# A nanobody against a thiosulfate sulfurtransferase

Target, thiosulfate sulfurtransferase from Actinomycetota: MVERPCASSGVRDRNRTRAQLMTDIDLTELTERRDELVVLDVRALWEFDGSYGNDCCRRQGHIPGAIHFDVQELLTMGEVEVRERLGLPEGTEVVAYCHSGSRSQMATQALRALGFNARNYRGSWHEYAASDLPLEI

Starting nanobody (both chains are numbered sequentially): EVQLVESGGGLVQPGGSLRLSCAASGGTSDYTIRGWFRQAPGKEREFVAAINESLGITAYADSVKGRFTISADNSKNTAYLQMNSLKPEDTAVYYCAKSVFFSRTDWGQGTLVTVSS

All structures and changes in binding described here are computational predictions rather than laboratory observations.

## 1. Position 33

Glutamate in place of the binder's Ile33, in CDR1, was predicted to weaken binding severely. The isoleucine had rested against the target's Leu75, and the variant had no reliable bound arrangement. A carboxylate beside a leucine would probably lose water without gaining a polar partner. The starting design remained the baseline.

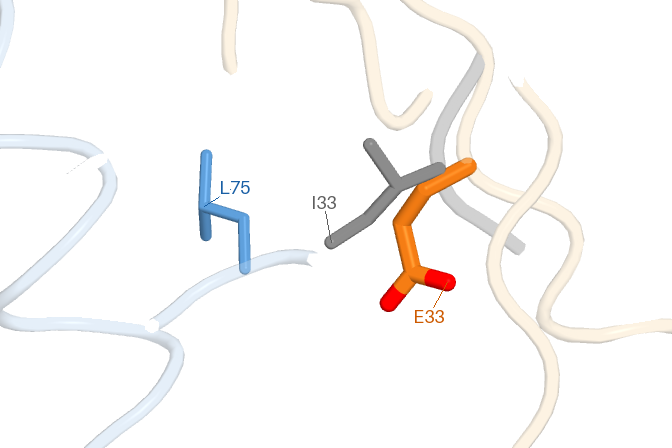
Glutamate for Ile33 near the target's Leu75, overlaid on the baseline pose, with the old side chain gray, the new one orange and target residues blue. The close-ups each come from a single predicted structure, whose polar contacts are dashed; a bond that most other predictions lack is treated as absent in the text.

## 2. Positions 50, 55, 59 and 102

This variant put phenylalanine in place of Ala50 and isoleucine in place of both Leu55 and Ala59 in CDR2, with serine in place of Phe102 in CDR3. The set was predicted to be highly damaging and was dropped. Both alanines had lain by the target's Met106, Leu55 against its Gln109, and Phe102 against its Glu79, Val82, Ala110 and Leu114. No dependable complex emerged, and no single edit could be blamed.

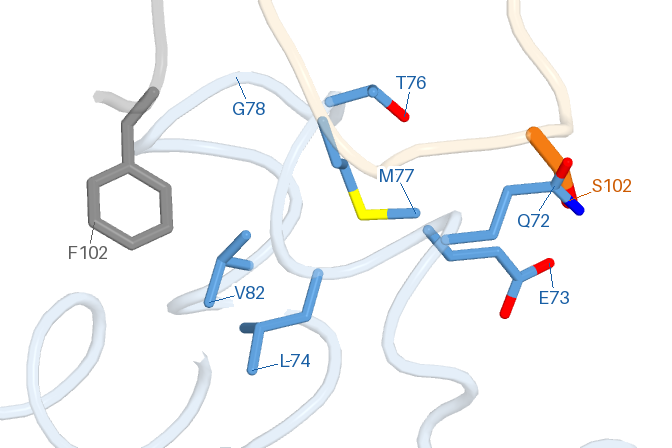
Serine for Phe102, overlaid on the baseline pose, with target residues including Leu74, Thr76 and Val82.

## 3. Position 59

On its own, valine in place of the binder's Ala59 was predicted to weaken binding greatly and was discarded. Alanine had fitted against the target's Met106. The variant's placement was uncertain, but a side chain branching so near the backbone may have needed more room than was available.

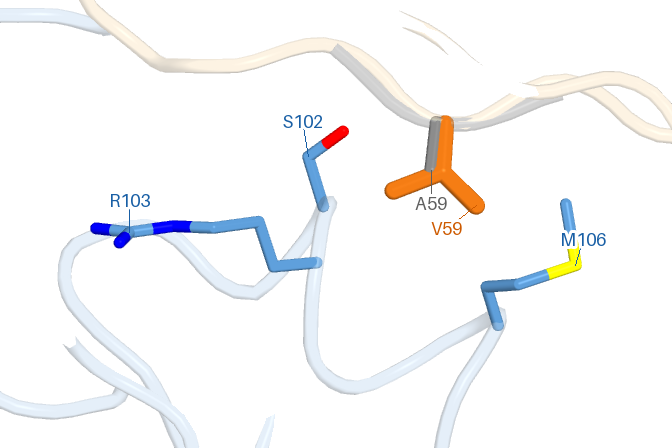
Valine for Ala59, overlaid on the baseline pose, beside the target's Ser102, Arg103 and Met106.

## 4. Position 50

Binding was predicted to weaken with valine in place of the binder's Ala50, so the baseline stood. Alanine had only grazed the target's Met106, yet slight contact need not mean spare room. Without a trustworthy model of the complex, the cause stayed unclear.

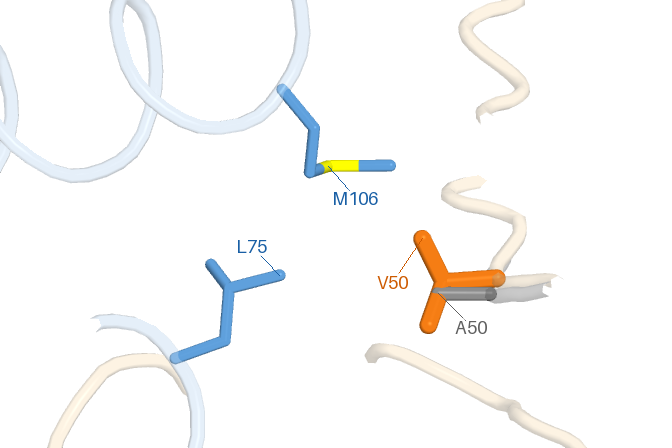
Valine for Ala50, with the target's Leu75 and Met106.

## 5. Position 57

Tyrosine in place of Ile57, in the binder's CDR2, was predicted to be damaging and was not kept. Isoleucine had lain along the target's Gln105, Met106 and Gln109. The variant could not be placed with confidence, perhaps because a rigid ring fitted that helix face poorly.

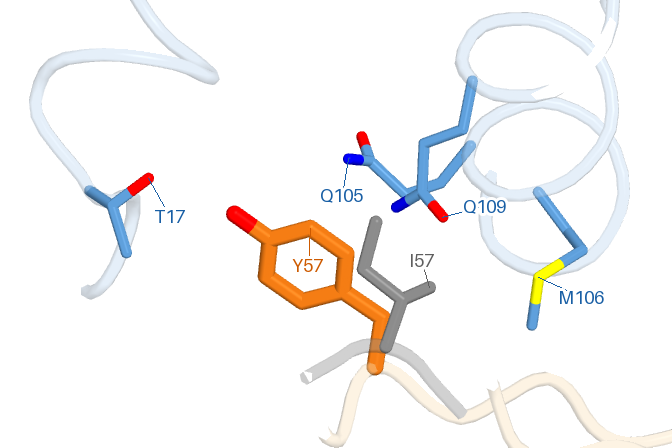
Tyrosine for Ile57, with the target's Thr17, Gln105, Met106 and Gln109.

## 6. Position 50

With tryptophan in place of the binder's Ala50, binding was predicted to weaken sharply, and the edit was rejected. No convincing binding mode remained. A bulky indole where a methyl group had brushed the target's Met106 plausibly held the surfaces apart.

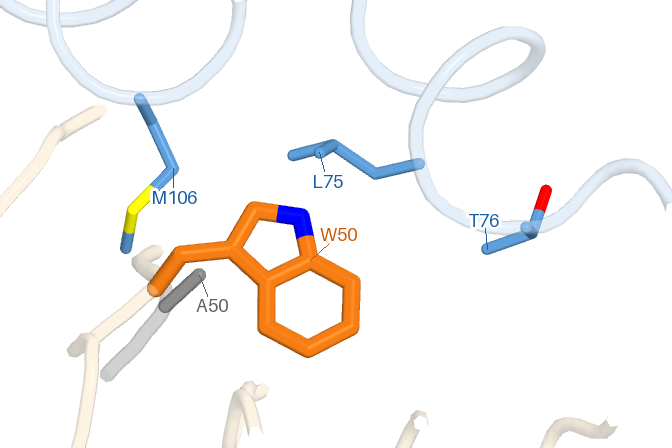
Tryptophan for Ala50, with the target's Leu75, Thr76 and Met106.

## 7. Position 101

Leucine in place of Phe101, in the binder's CDR3, was predicted to strengthen binding. The ring had covered the target's Ala110 and Ala113, whereas leucine kept Ala110 and exchanged Ala113 for Leu75. The smaller, more flexible side chain seemed to settle better between these nonpolar residues. This variant became the baseline.

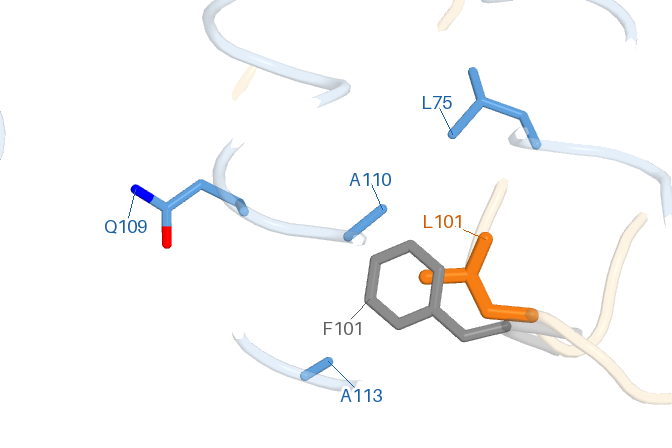
Leucine for Phe101, with the target's Leu75, Gln109, Ala110 and Ala113.

## 8. Position 102

Tryptophan in place of the binder's Phe102 was predicted to weaken binding and was set aside. It preserved the backbone hydrogen bond to the target's Glu79 and the packing against Glu79, Ala110 and Leu114, while trading Val82 for Leu74 and Leu75. However, the binder's Leu101 lost its hold on Leu75, suggesting that the larger ring competed with its neighbor.

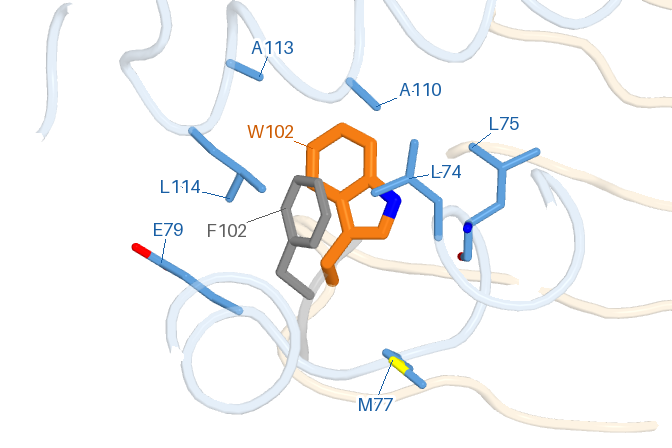
Tryptophan for Phe102, with target residues including Leu74, Leu75, Glu79 and Leu114.

## 9. Position 105

Alanine in place of Thr105, in the binder's CDR3, was predicted to be advantageous. Threonine had hydrogen-bonded to the backbone of the target's Thr76. Alanine still nestled against that residue and bonded to it backbone to backbone. The binder's Phe37 gained contact with Thr76 and its Arg104 formed a salt bridge with the target's Glu81, although its Phe102 left Val82. The smaller side chain may have let the loop seat more closely. The baseline now carried Leu101 and Ala105.

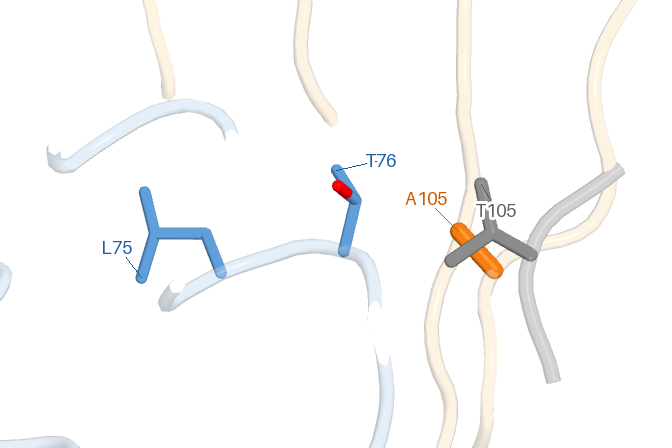
Alanine for Thr105, with the target's Leu75 and Thr76.

## 10. Position 102

Glycine in place of the binder's Phe102 was predicted to be tolerated, with essentially no change in binding. Contact with the target's Leu114 disappeared, but the backbone hydrogen bond to its Glu79 survived, and the binder's Leu101 reached the target's Ala113. The ring thus appeared dispensable here, though the baseline retained it.

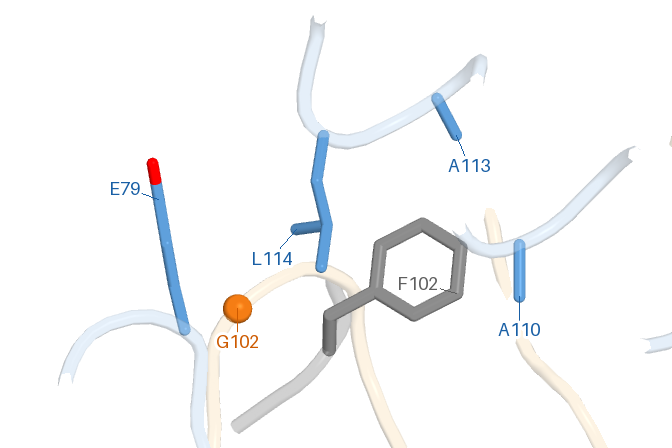
Glycine for Phe102, with the target's Glu79, Ala110, Ala113 and Leu114.

## 11. Positions 58, 59, 99 and 104

The binder received isoleucine in place of Thr58, glycine in place of both Ala59 and Ser99, and methionine in place of Arg104. Together they were predicted to weaken binding drastically, and none was kept.

Ile58 gained a backbone hydrogen bond to the target's Gln105, but Gly59 only skimmed its Met106, and Gly99 made no lasting contact. Met104 gave up arginine's contacts with the target's Met77 and Glu81. The binder's framework Arg45 also lost its hydrogen bonds to the target's Gln72. New packing elsewhere apparently did not compensate, though the edits' effects could not be separated.

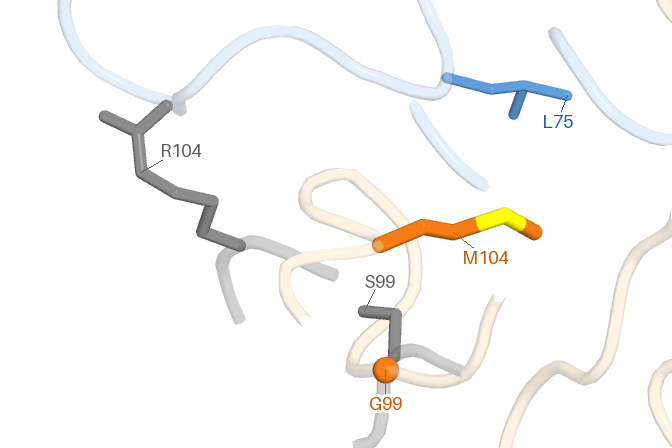
Methionine for Arg104 and glycine for Ser99 with the target's Leu75, the baseline binder overlaid on the variant's pose.

## 12. Position 50

Tyrosine in place of the binder's Ala50 was predicted to be very damaging and was abandoned. Alanine had lightly touched the target's Leu75 and Met106, while tyrosine yielded no credible complex. As with tryptophan, the gap was probably too narrow for a ring.

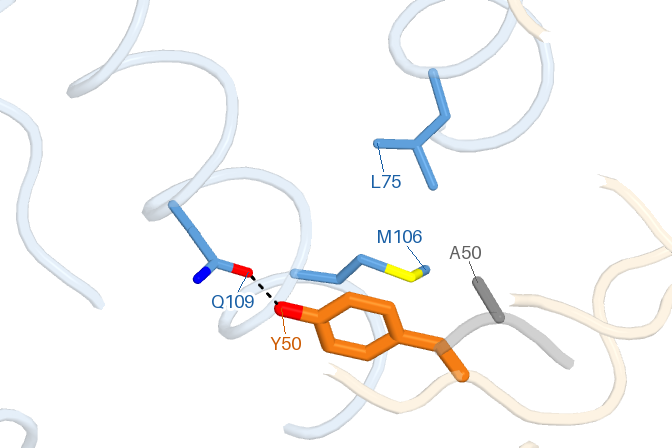
Tyrosine for Ala50, with the target's Leu75, Met106 and Gln109.

## 13. Position 52

Methionine in place of Asn52, in the binder's CDR2, was predicted to leave binding about the same. The longer, nonpolar chain kept contact with the target's Met106 and added its Ala110, but the binder's Leu55 parted from the target's Gln109. Gain and loss may have canceled, and the baseline was unchanged.

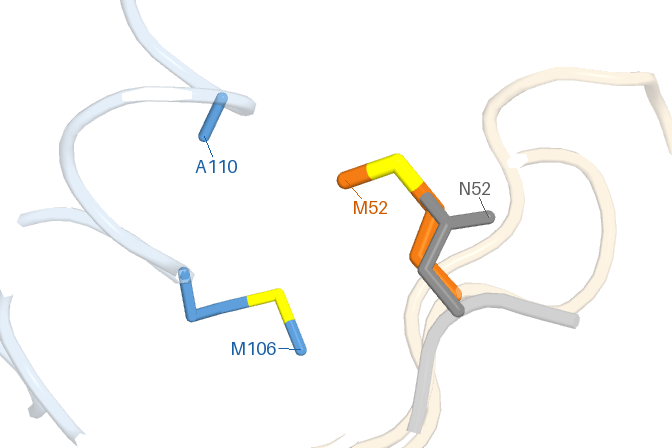
Methionine for Asn52, with the target's Met106 and Ala110.

## 14. Position 104

Binding was predicted to weaken substantially with tyrosine in place of the binder's Arg104, and the edit was discarded. Tyrosine lay against the target's Gly78 instead of Met77, and a hydrogen bond replaced the salt bridge to its Glu81. The whole binder shifted, and its Arg45 lost the bonds to the target's Gln72. That displacement may have mattered more than the missing charge.

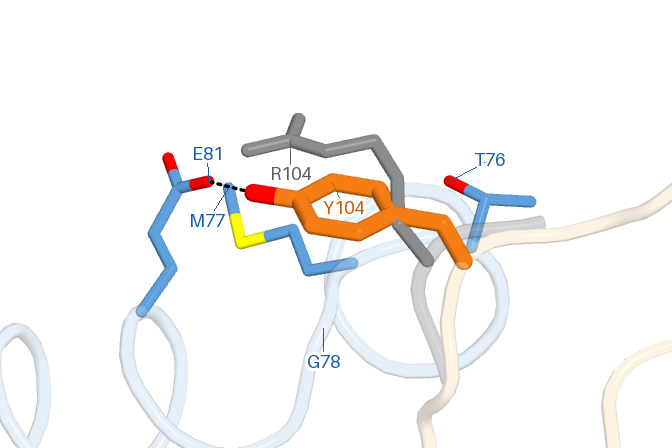
Tyrosine for Arg104, with the target's Thr76, Met77, Gly78 and Glu81.

## 15. Positions 31, 50, 102 and 103

This variant combined serine in place of Tyr31, valine in place of Ala50, tryptophan in place of Phe102 and lysine in place of Ser103. It was predicted to be severely damaging and was not carried forward.

The binder's Val50 packed against the target's Leu75 and Met106, Trp102 spread over more of the target, and Lys103 remained peripheral. Meanwhile, position 31 in CDR1 lost the target's Ala113, Ala59 lost its Met106, and Arg45 lost a bond to its Gln72. Valine and tryptophan had each been unfavorable alone, so added bulk possibly contributed.

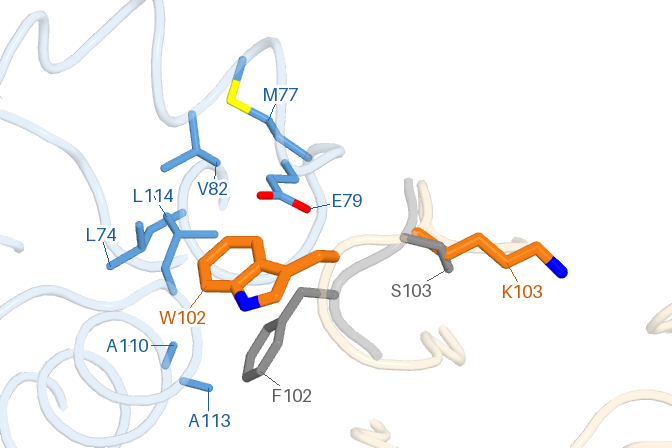
Tryptophan for Phe102 and lysine for Ser103, with target residues including Leu74, Glu79, Val82 and Leu114.

## 16. Positions 52, 57, 103 and 104

Methionine in place of Asn52, serine in place of Ile57, lysine in place of Ser103 and proline in place of Arg104 were together predicted to strengthen binding. The variant became the baseline.

The binder's Met52 spanned the target's Met106, Gln109 and Ala110, while Ser57 exchanged isoleucine's packing for a hydrogen bond to Gln109. The binder's Ala50 now pressed against Met106 as well. Lys103 made only glancing contacts, and Pro104 stayed against the target's Met77 without the salt bridge, perhaps stiffening the loop. Methionine alone had been neutral, and no individual edit could be credited.

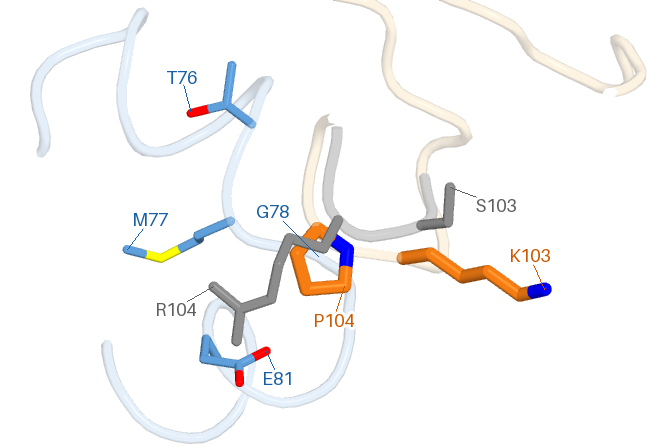
Proline for Arg104 and lysine for Ser103, with the target's Thr76, Met77, Gly78 and Glu81.

## What the predictions favor

The last variant was the best overall, carrying Met52, Ser57, Leu101, Lys103, Pro104 and Ala105. It was predicted to bind far more strongly than the starting design, with a confidently modelled interface.

Final sequence: EVQLVESGGGLVQPGGSLRLSCAASGGTSDYTIRGWFRQAPGKEREFVAAIMESLGSTAYADSVKGRFTISADNSKNTAYLQMNSLKPEDTAVYYCAKSVLFKPADWGQGTLVTVSS

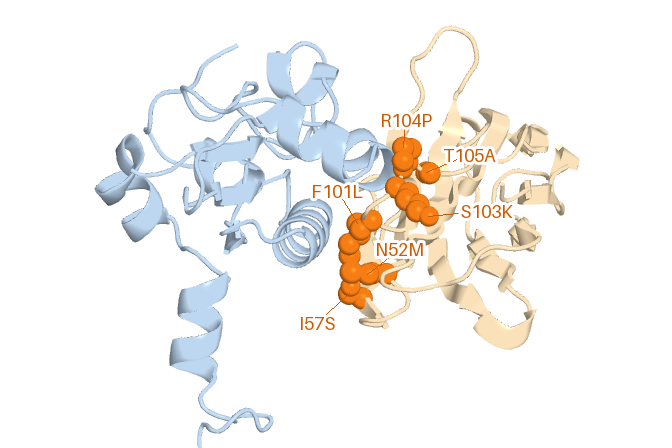
The final complex, with the target pale blue, the binder pale orange and side chains that differ from the start as orange spheres.

The predictions favored close, compact packing on the target's helical stretches around Leu75 and Met106. In CDR2, this meant alanine at 50 and 59 against Met106, with a flexible Met52 and a small, polar Ser57 fitting as part of a combined change. In CDR3, it meant leucine at 101 against the target's Ala110, alanine at 105 against its Thr76, and backbone hydrogen bonds to its Thr76 and Glu79. Neither the binder's Phe102 ring nor its Arg104 salt bridge appeared essential.

The binder's framework also carried the modelled interface, though it was never edited. Aromatic Phe37 and Trp107 lay against the target's Thr76, and Phe47 against its Val71 and Arg103. The binder's Arg45 hydrogen-bonded to the target's Gln72, and its Asp62 formed a salt bridge with Arg103.

The predictions argued against glutamate at binder position 33, larger residues at 50 or 59, tyrosine at 57 or 104, and tryptophan at 102. Added bulk tended to cost more than its new contacts returned.